The target is shikimate kinase from an unclassified Candidatus Omnitrophota organism, possibly a single domain of the protein. Its binding site combines helices with several loops, and mixes nonpolar patches with charged side chains and exposed backbone.

Target sequence: MRNVVLVGFMGTGKTAVGKELAERLKMKFVDIDDIIEEQQGMEITDIFAKKGEPYFRSVEKGVIKEVSKKTGLIIAAGGGAVIDEENVKNLKSGGIMICLTASPDKILERTKGYVHRPLLNVPDPKRRITELLEKRAQFYARADCQIDTTNLTIEEILQKISEML

The starting design is an 82-residue minibinder with three helices: FLEYLRLIMEGSSLDEEDRRALEEVRDMYFDNRRRFGEMFRRMYERGEISEEEAERRIREANEEIDRVMMEMLKIYARMIFL

All structures and outcomes here are computed rather than measured, with each effect on binding judged from a structure prediction model's assessment of the interface. Each variant is made from the best design so far, called the template, and compared with it. Replacements are always in the binder.

M72, in the binder's third helix, lies against target V115, V122 and P123. What does M72R do?

The variant ranks about level with the template and is not kept. Arginine still meets target V122 and P123 and trades V115 for Y114, while binder V25 gains contact with target P123. Its long carbon stem can probably stand in for methionine along this loop.

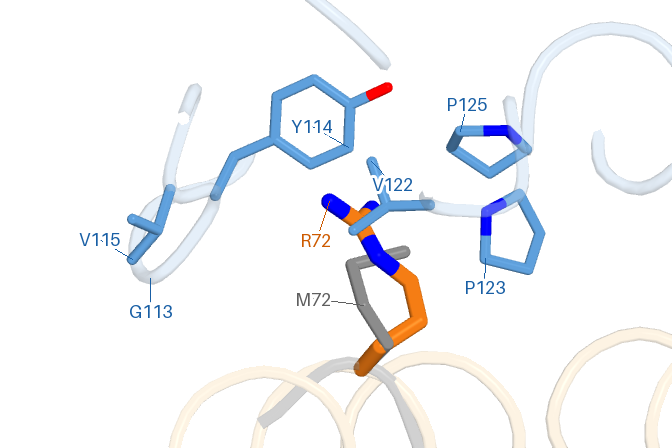
M72R, with the old side chain in gray, the new one in orange, and target residues including Y114, V115, V122 and P123 in blue. The close-ups each come from a single predicted structure, whose polar contacts are dashed; the text follows the consensus of the predictions, so the two can differ.

Near the end of the third helix, binder F81 rests against target F48 and E53, and its backbone hydrogen-bonds to target R57. How does F81K fare?

It ranks lower, so phenylalanine stays. The variant cannot be placed reliably on the target, which leaves its contacts unknown. A charged lysine is plausibly a poor partner for the nonpolar ring of target F48.

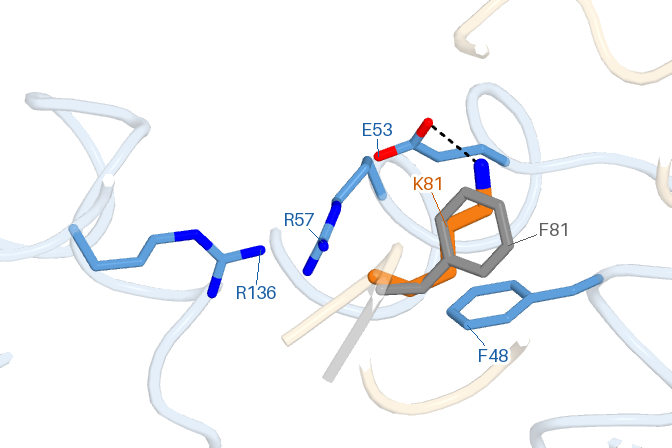
F81K, with target F48, E53, R57 and R136.

Binder I75, also in the third helix, only grazes target V115. What follows from I75Y?

This variant ranks higher and becomes the template. Tyrosine reaches target M10, T111 and P125 and forms a hydrogen bond with T111. The larger side chain appears to fill space that isoleucine leaves unused, outweighing a lost contact between binder Y76 and target R128.

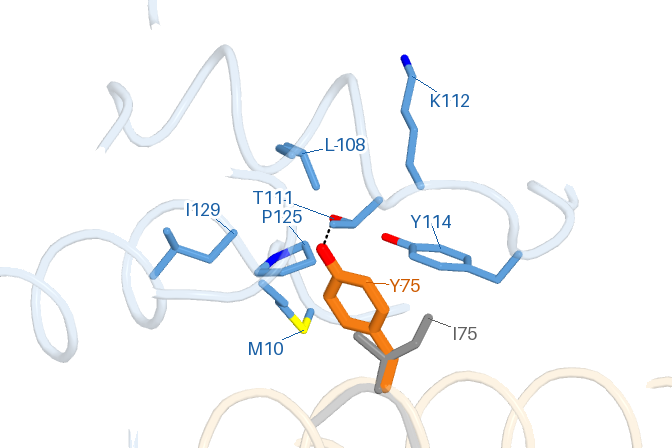
I75Y among target residues including M10, T111 and P125.

In the second helix, binder D18 forms a salt bridge with target R128. What happens when D18E lengthens the side chain by one carbon?

The ranking hardly moves, and the template keeps aspartate. Glutamate gives up the bridge and only brushes target L132 and K135, but binder E24 now pairs with target R128. Keeping a negative charge near these basic residues may matter more than the exact pairing.

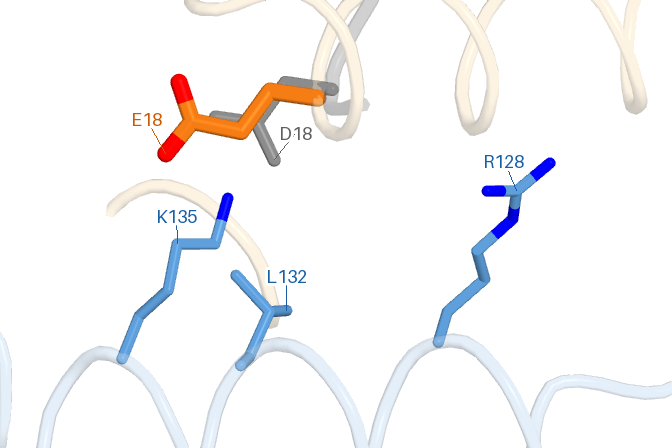
D18E beside target R128, L132 and K135.

One turn along, binder A21 sits against target R128. Where does A21N place the design?

It ranks lower than the template and is dropped. Asparagine touches the same arginine, so the contacts do not explain the result. One possibility is that asparagine, a poorer helix former than alanine, unsettles the second helix.

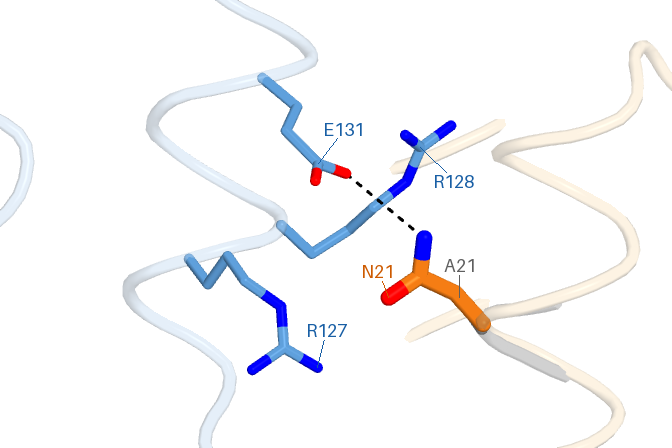
A21N near target R127, R128 and E131.

Binder Y75 contacts target M10, T111 and P125 and hydrogen-bonds to T111. What is the effect of Y75F, which removes the hydroxyl?

The two designs rank about the same, and tyrosine is retained. Phenylalanine loses the hydrogen bond but keeps those neighbors and adds target G113. This suggests that the bulk of the aromatic ring supplies most of the predicted benefit here.

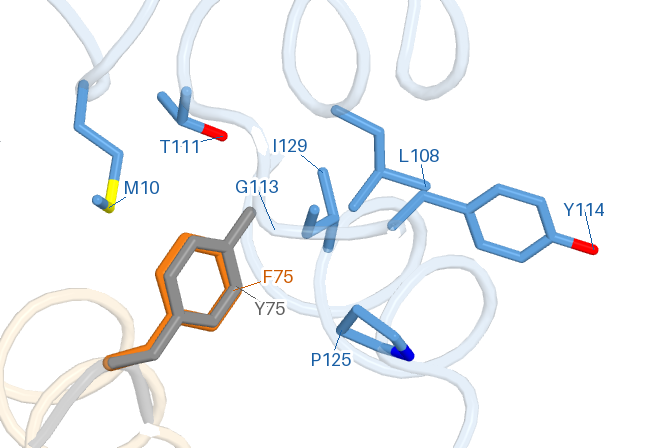
Y75F, with target residues including M10, T111, G113 and P125.

Binder E17, in the second helix, lies near the similarly charged target E131. Binder M79, in the third, nestles among target F9, M10, P125, R128 and I129, with a backbone hydrogen bond to target R136. How do E17Y and M79I perform together?

The pair ranks lower, and neither is carried forward. Y17 makes only glancing contact with target R128 and E131. I79 keeps target F9 and I129 and adds L132, but loses the other contacts, including the hydrogen bond. Branched isoleucine may fit this recess less well than flexible methionine, although neither replacement is tested alone.

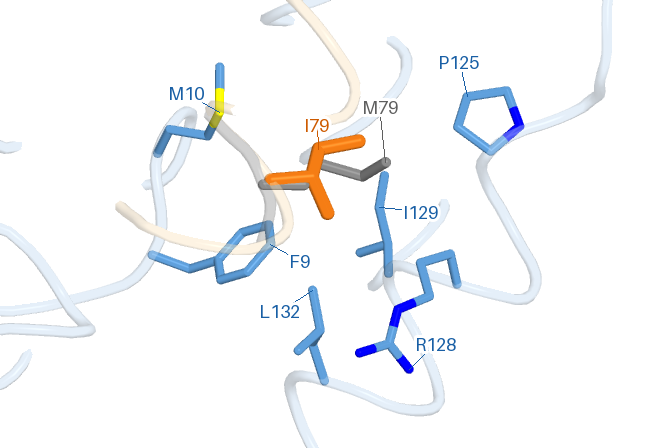
M79I amid target F9, M10, P125, R128, I129 and L132.

The binder's terminal L82 touches target I44, F48 and F56, and its backbone hydrogen-bonds to that of target G79 and G80. What comes of L82I?

There is no clear change in rank, so leucine remains. Isoleucine keeps target I44 and the backbone bonds while losing target F48 and F56. The end of the chain seems to tolerate a different nonpolar shape, perhaps because its backbone stays anchored.

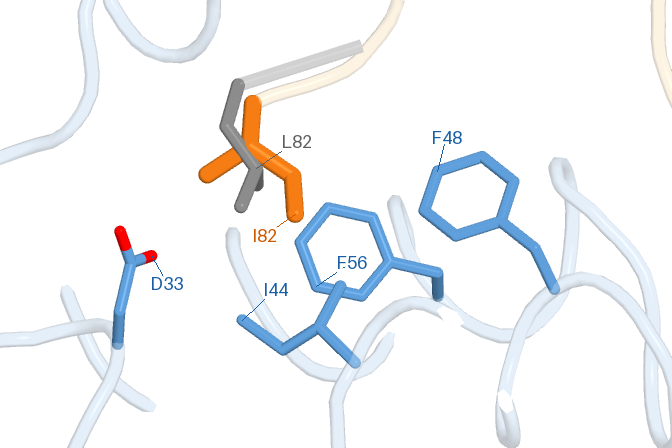
L82I, with target D33, I44, F48 and F56.

Binder M72 now lies against target Y114, V122 and P123, while binder F81 still meets target F48, E53 and R57. What happens when M72R is combined with F81L?

The combination ranks higher, and both replacements enter the template. R72 hydrogen-bonds to the backbone of target G113 and touches target V115 and V122. L81 leaves target E53 but keeps F48 and the backbone bond to R57, which fits a preference for a nonpolar side chain there.

Neither replacement can take the credit alone. M72R makes little difference in the starting design, but that design lacks Y75, and F81L is never tried separately.

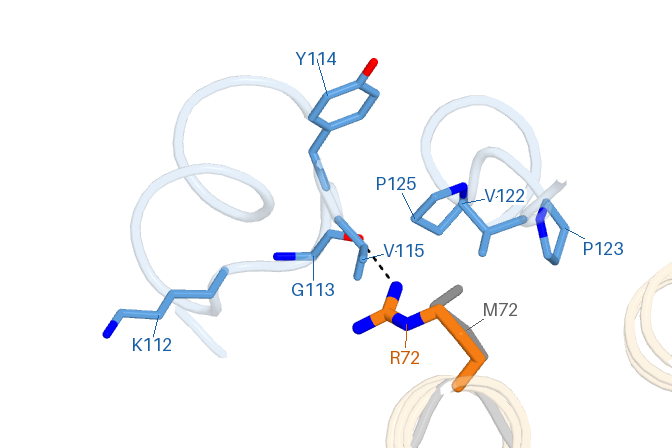
M72R alongside target residues including G113, V115, V122 and P123.

In the second helix, binder M28 leans on target N121, V122 and P123. How does the design respond to M28A?

It ranks higher, making this the new template. Alanine still touches target N121 and P123. Binder R72 gains a hydrogen bond to the backbone of target P123 and a contact with P125, while binder E24, V25 and D31 lose contacts with the same loop. Removing methionine's bulk may let the loop settle against the arginine.

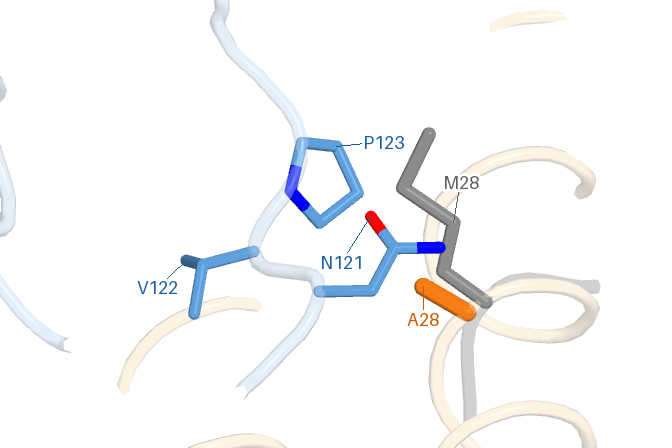
M28A next to target N121, V122 and P123.

Binder Y4, in the first helix, hydrogen-bonds to the side chains and backbone of target T45 and D46 and touches target A49. What does Y4G bring?

The result ranks lower, and tyrosine stays. Glycine scarcely reaches target A49 and makes none of those bonds. Despite some new contacts elsewhere, binder G11 and S13 also lose their hydrogen bonds to target E53. Tyrosine probably holds this helix in position, and glycine's flexibility may loosen it further.

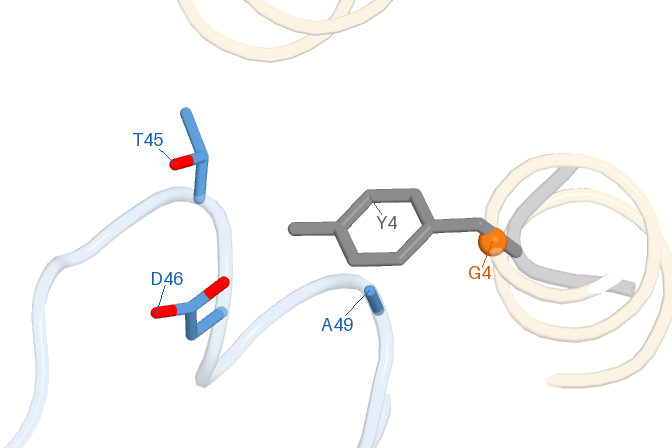
Y4G, with target T45, D46 and A49.

Binder Y75 now fits against target M10, T111, G113 and P125, still hydrogen-bonded to T111. How does Y75N compare?

It ranks far lower and is discarded. Asparagine only skims target M10 and P125, and binder D15, E17 and M79 lose contacts with target R128. Taken with the isoleucine and phenylalanine results, this points to a need for a large ring that a small polar group cannot meet.

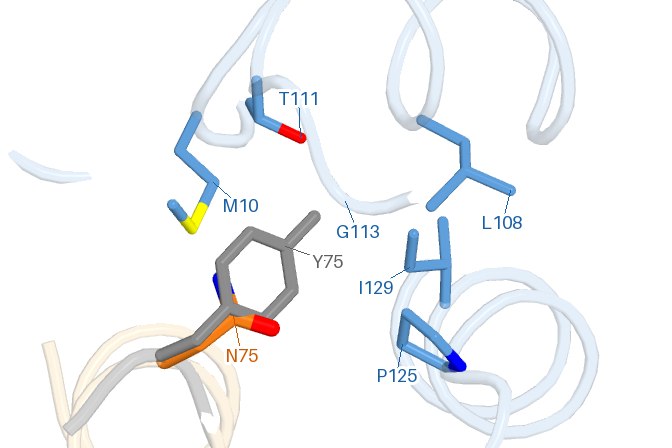
Y75N among target residues including M10, T111, G113 and P125.

Binder D18 continues to pair with target R128. What is the result of the uncharged replacement D18Q?

The variant ranks lower, leaving aspartate in place. Glutamine finds no stable partner on the target, and binder D15 also loses its bridge to target R128, although binder E17 and E24 form new salt bridges. Since glutamate is tolerated and the similarly sized glutamine is not, negative charge is the likely requirement.

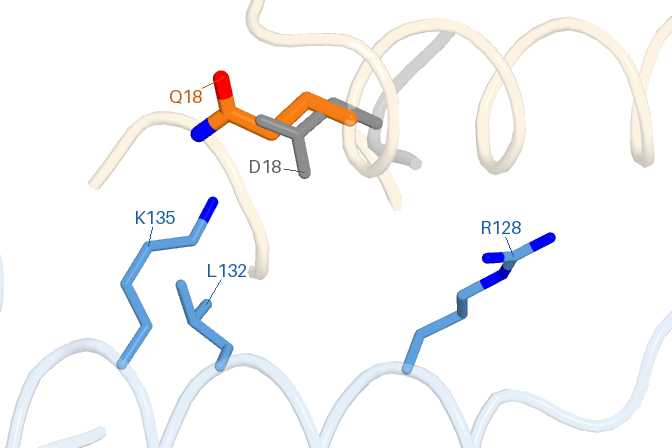
D18Q beside target R128, L132 and K135.

Binder S12, in the loop after the first helix, has only faint contact with target E53. What does S12L do to the ranking?

The design ranks lower, so the template is unchanged. Leucine gains contact with target F48 and E53, but binder R72, K74 and L82 lose their contacts with target P125, T45 and D33, respectively. Making room for a bigger side chain may shift the binder at the expense of the third helix and its tail.

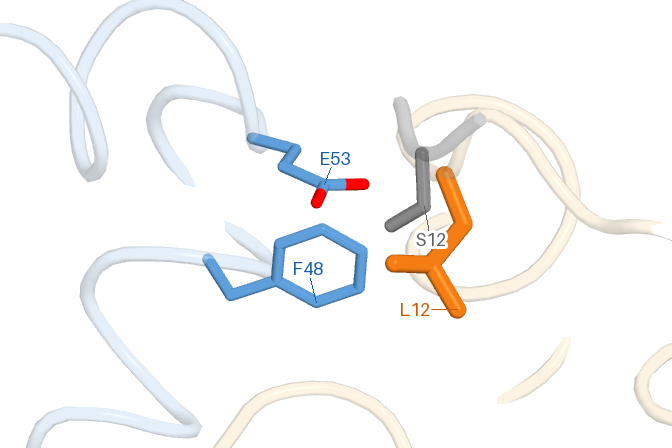
S12L, with target F48 and E53.

In the first helix, binder L7 rests on target A49. How does L7R turn out?

It ranks roughly even with the template and is not adopted. Arginine touches the same alanine, presumably through its carbon stem, with its charged tip free to face water.

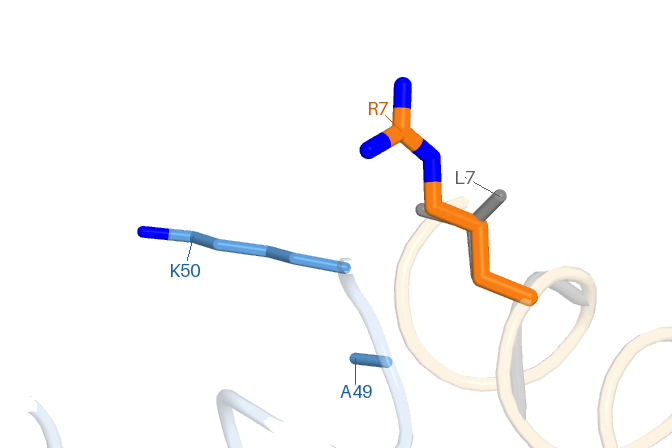
L7R near target A49 and K50.

Binder N32, in the second helix, contacts target L120 and N121 and hydrogen-bonds to the backbone of N121. Binder A77, in the third, lightly brushes target T45 and F48. What do N32D and A77L do together?

Together they rank far lower, and both are set aside. D32 keeps asparagine's contacts, and L77 presses against target T45 and F48. Meanwhile, binder Y4 loses a hydrogen bond to target T45, binder L7 leaves target A49, and binder G11 loses its bond to target E53. Leucine may crowd the first helix away from the target, but a cost from the new charge at position 32 cannot be excluded.

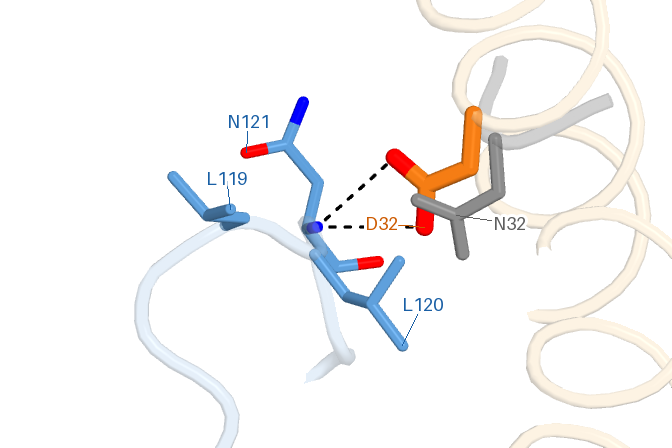
N32D alongside target L119, L120 and N121.

Binder S12 still sits just within reach of the acidic target E53. What happens with the positively charged replacement S12K?

This variant ranks far lower, and serine remains. Lysine forms no lasting contact with the target. Binder G11 and S13 lose their backbone hydrogen bonds to target E53, and binder R72 loses its bond to target P123. As leucine also lowers the ranking, this loop probably favors a small residue, and a nearby opposite charge does not guarantee a salt bridge.

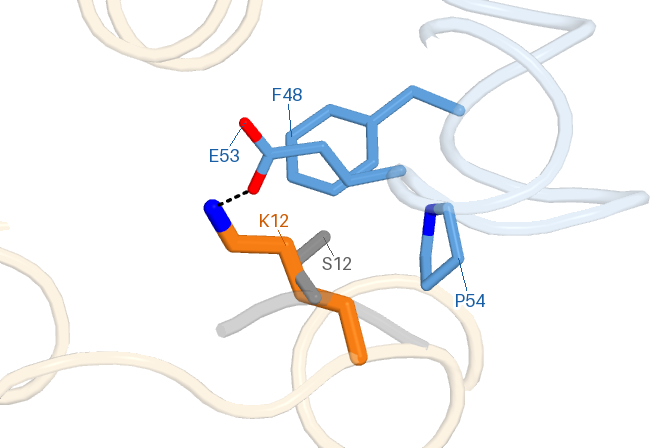
S12K, with target F48, E53 and P54.

The best design overall is the template carrying M28A, M72R, I75Y and F81L. It ranks far higher than the starting design, and its interface is predicted with confidence.

Final sequence: FLEYLRLIMEGSSLDEEDRRALEEVRDAYFDNRRRFGEMFRRMYERGEISEEEAERRIREANEEIDRVMMERLKYYARMILL

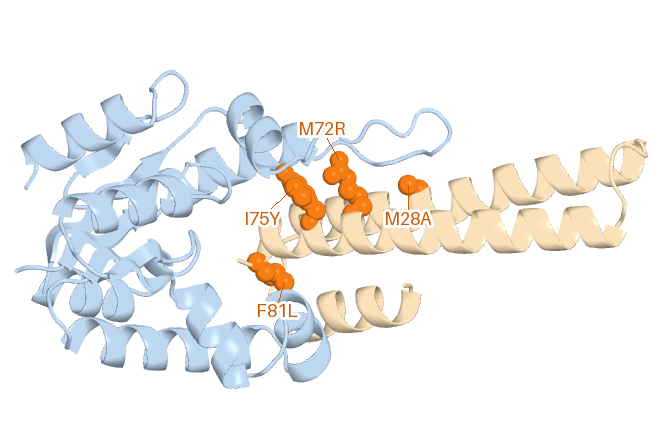
The whole final complex, with the target in pale blue, the binder in pale orange, and side chains that differ from the start as orange spheres.

The predictions favor a binder whose third helix carries much of the interface. The clearest preference is an aromatic ring at binder position 75, tyrosine or phenylalanine, against target M10, T111 and P125. Nonpolar side chains follow, with binder M79 against target F9 and I129, binder L81 against target F48, and leucine or isoleucine at position 82 against target I44. The backbone of this end of the binder hydrogen-bonds to target R57, G80 and R136. Binder R72 bonds to the backbone of target G113 and P123, and is favored in the company of a small alanine at position 28.

Elsewhere on the binder, the predictions favor tyrosine at position 4 for hydrogen bonds to target T45 and D46, a small serine at 12 beside target E53, and an acidic residue at 18 and alanine at 21 near target R128. They disfavor glycine at 4, large side chains at 12, loss of charge at 18, asparagine at 21 or 75, and lysine at 81. E17Y with M79I, and N32D with A77L, are disfavored as pairs, with their individual effects unresolved.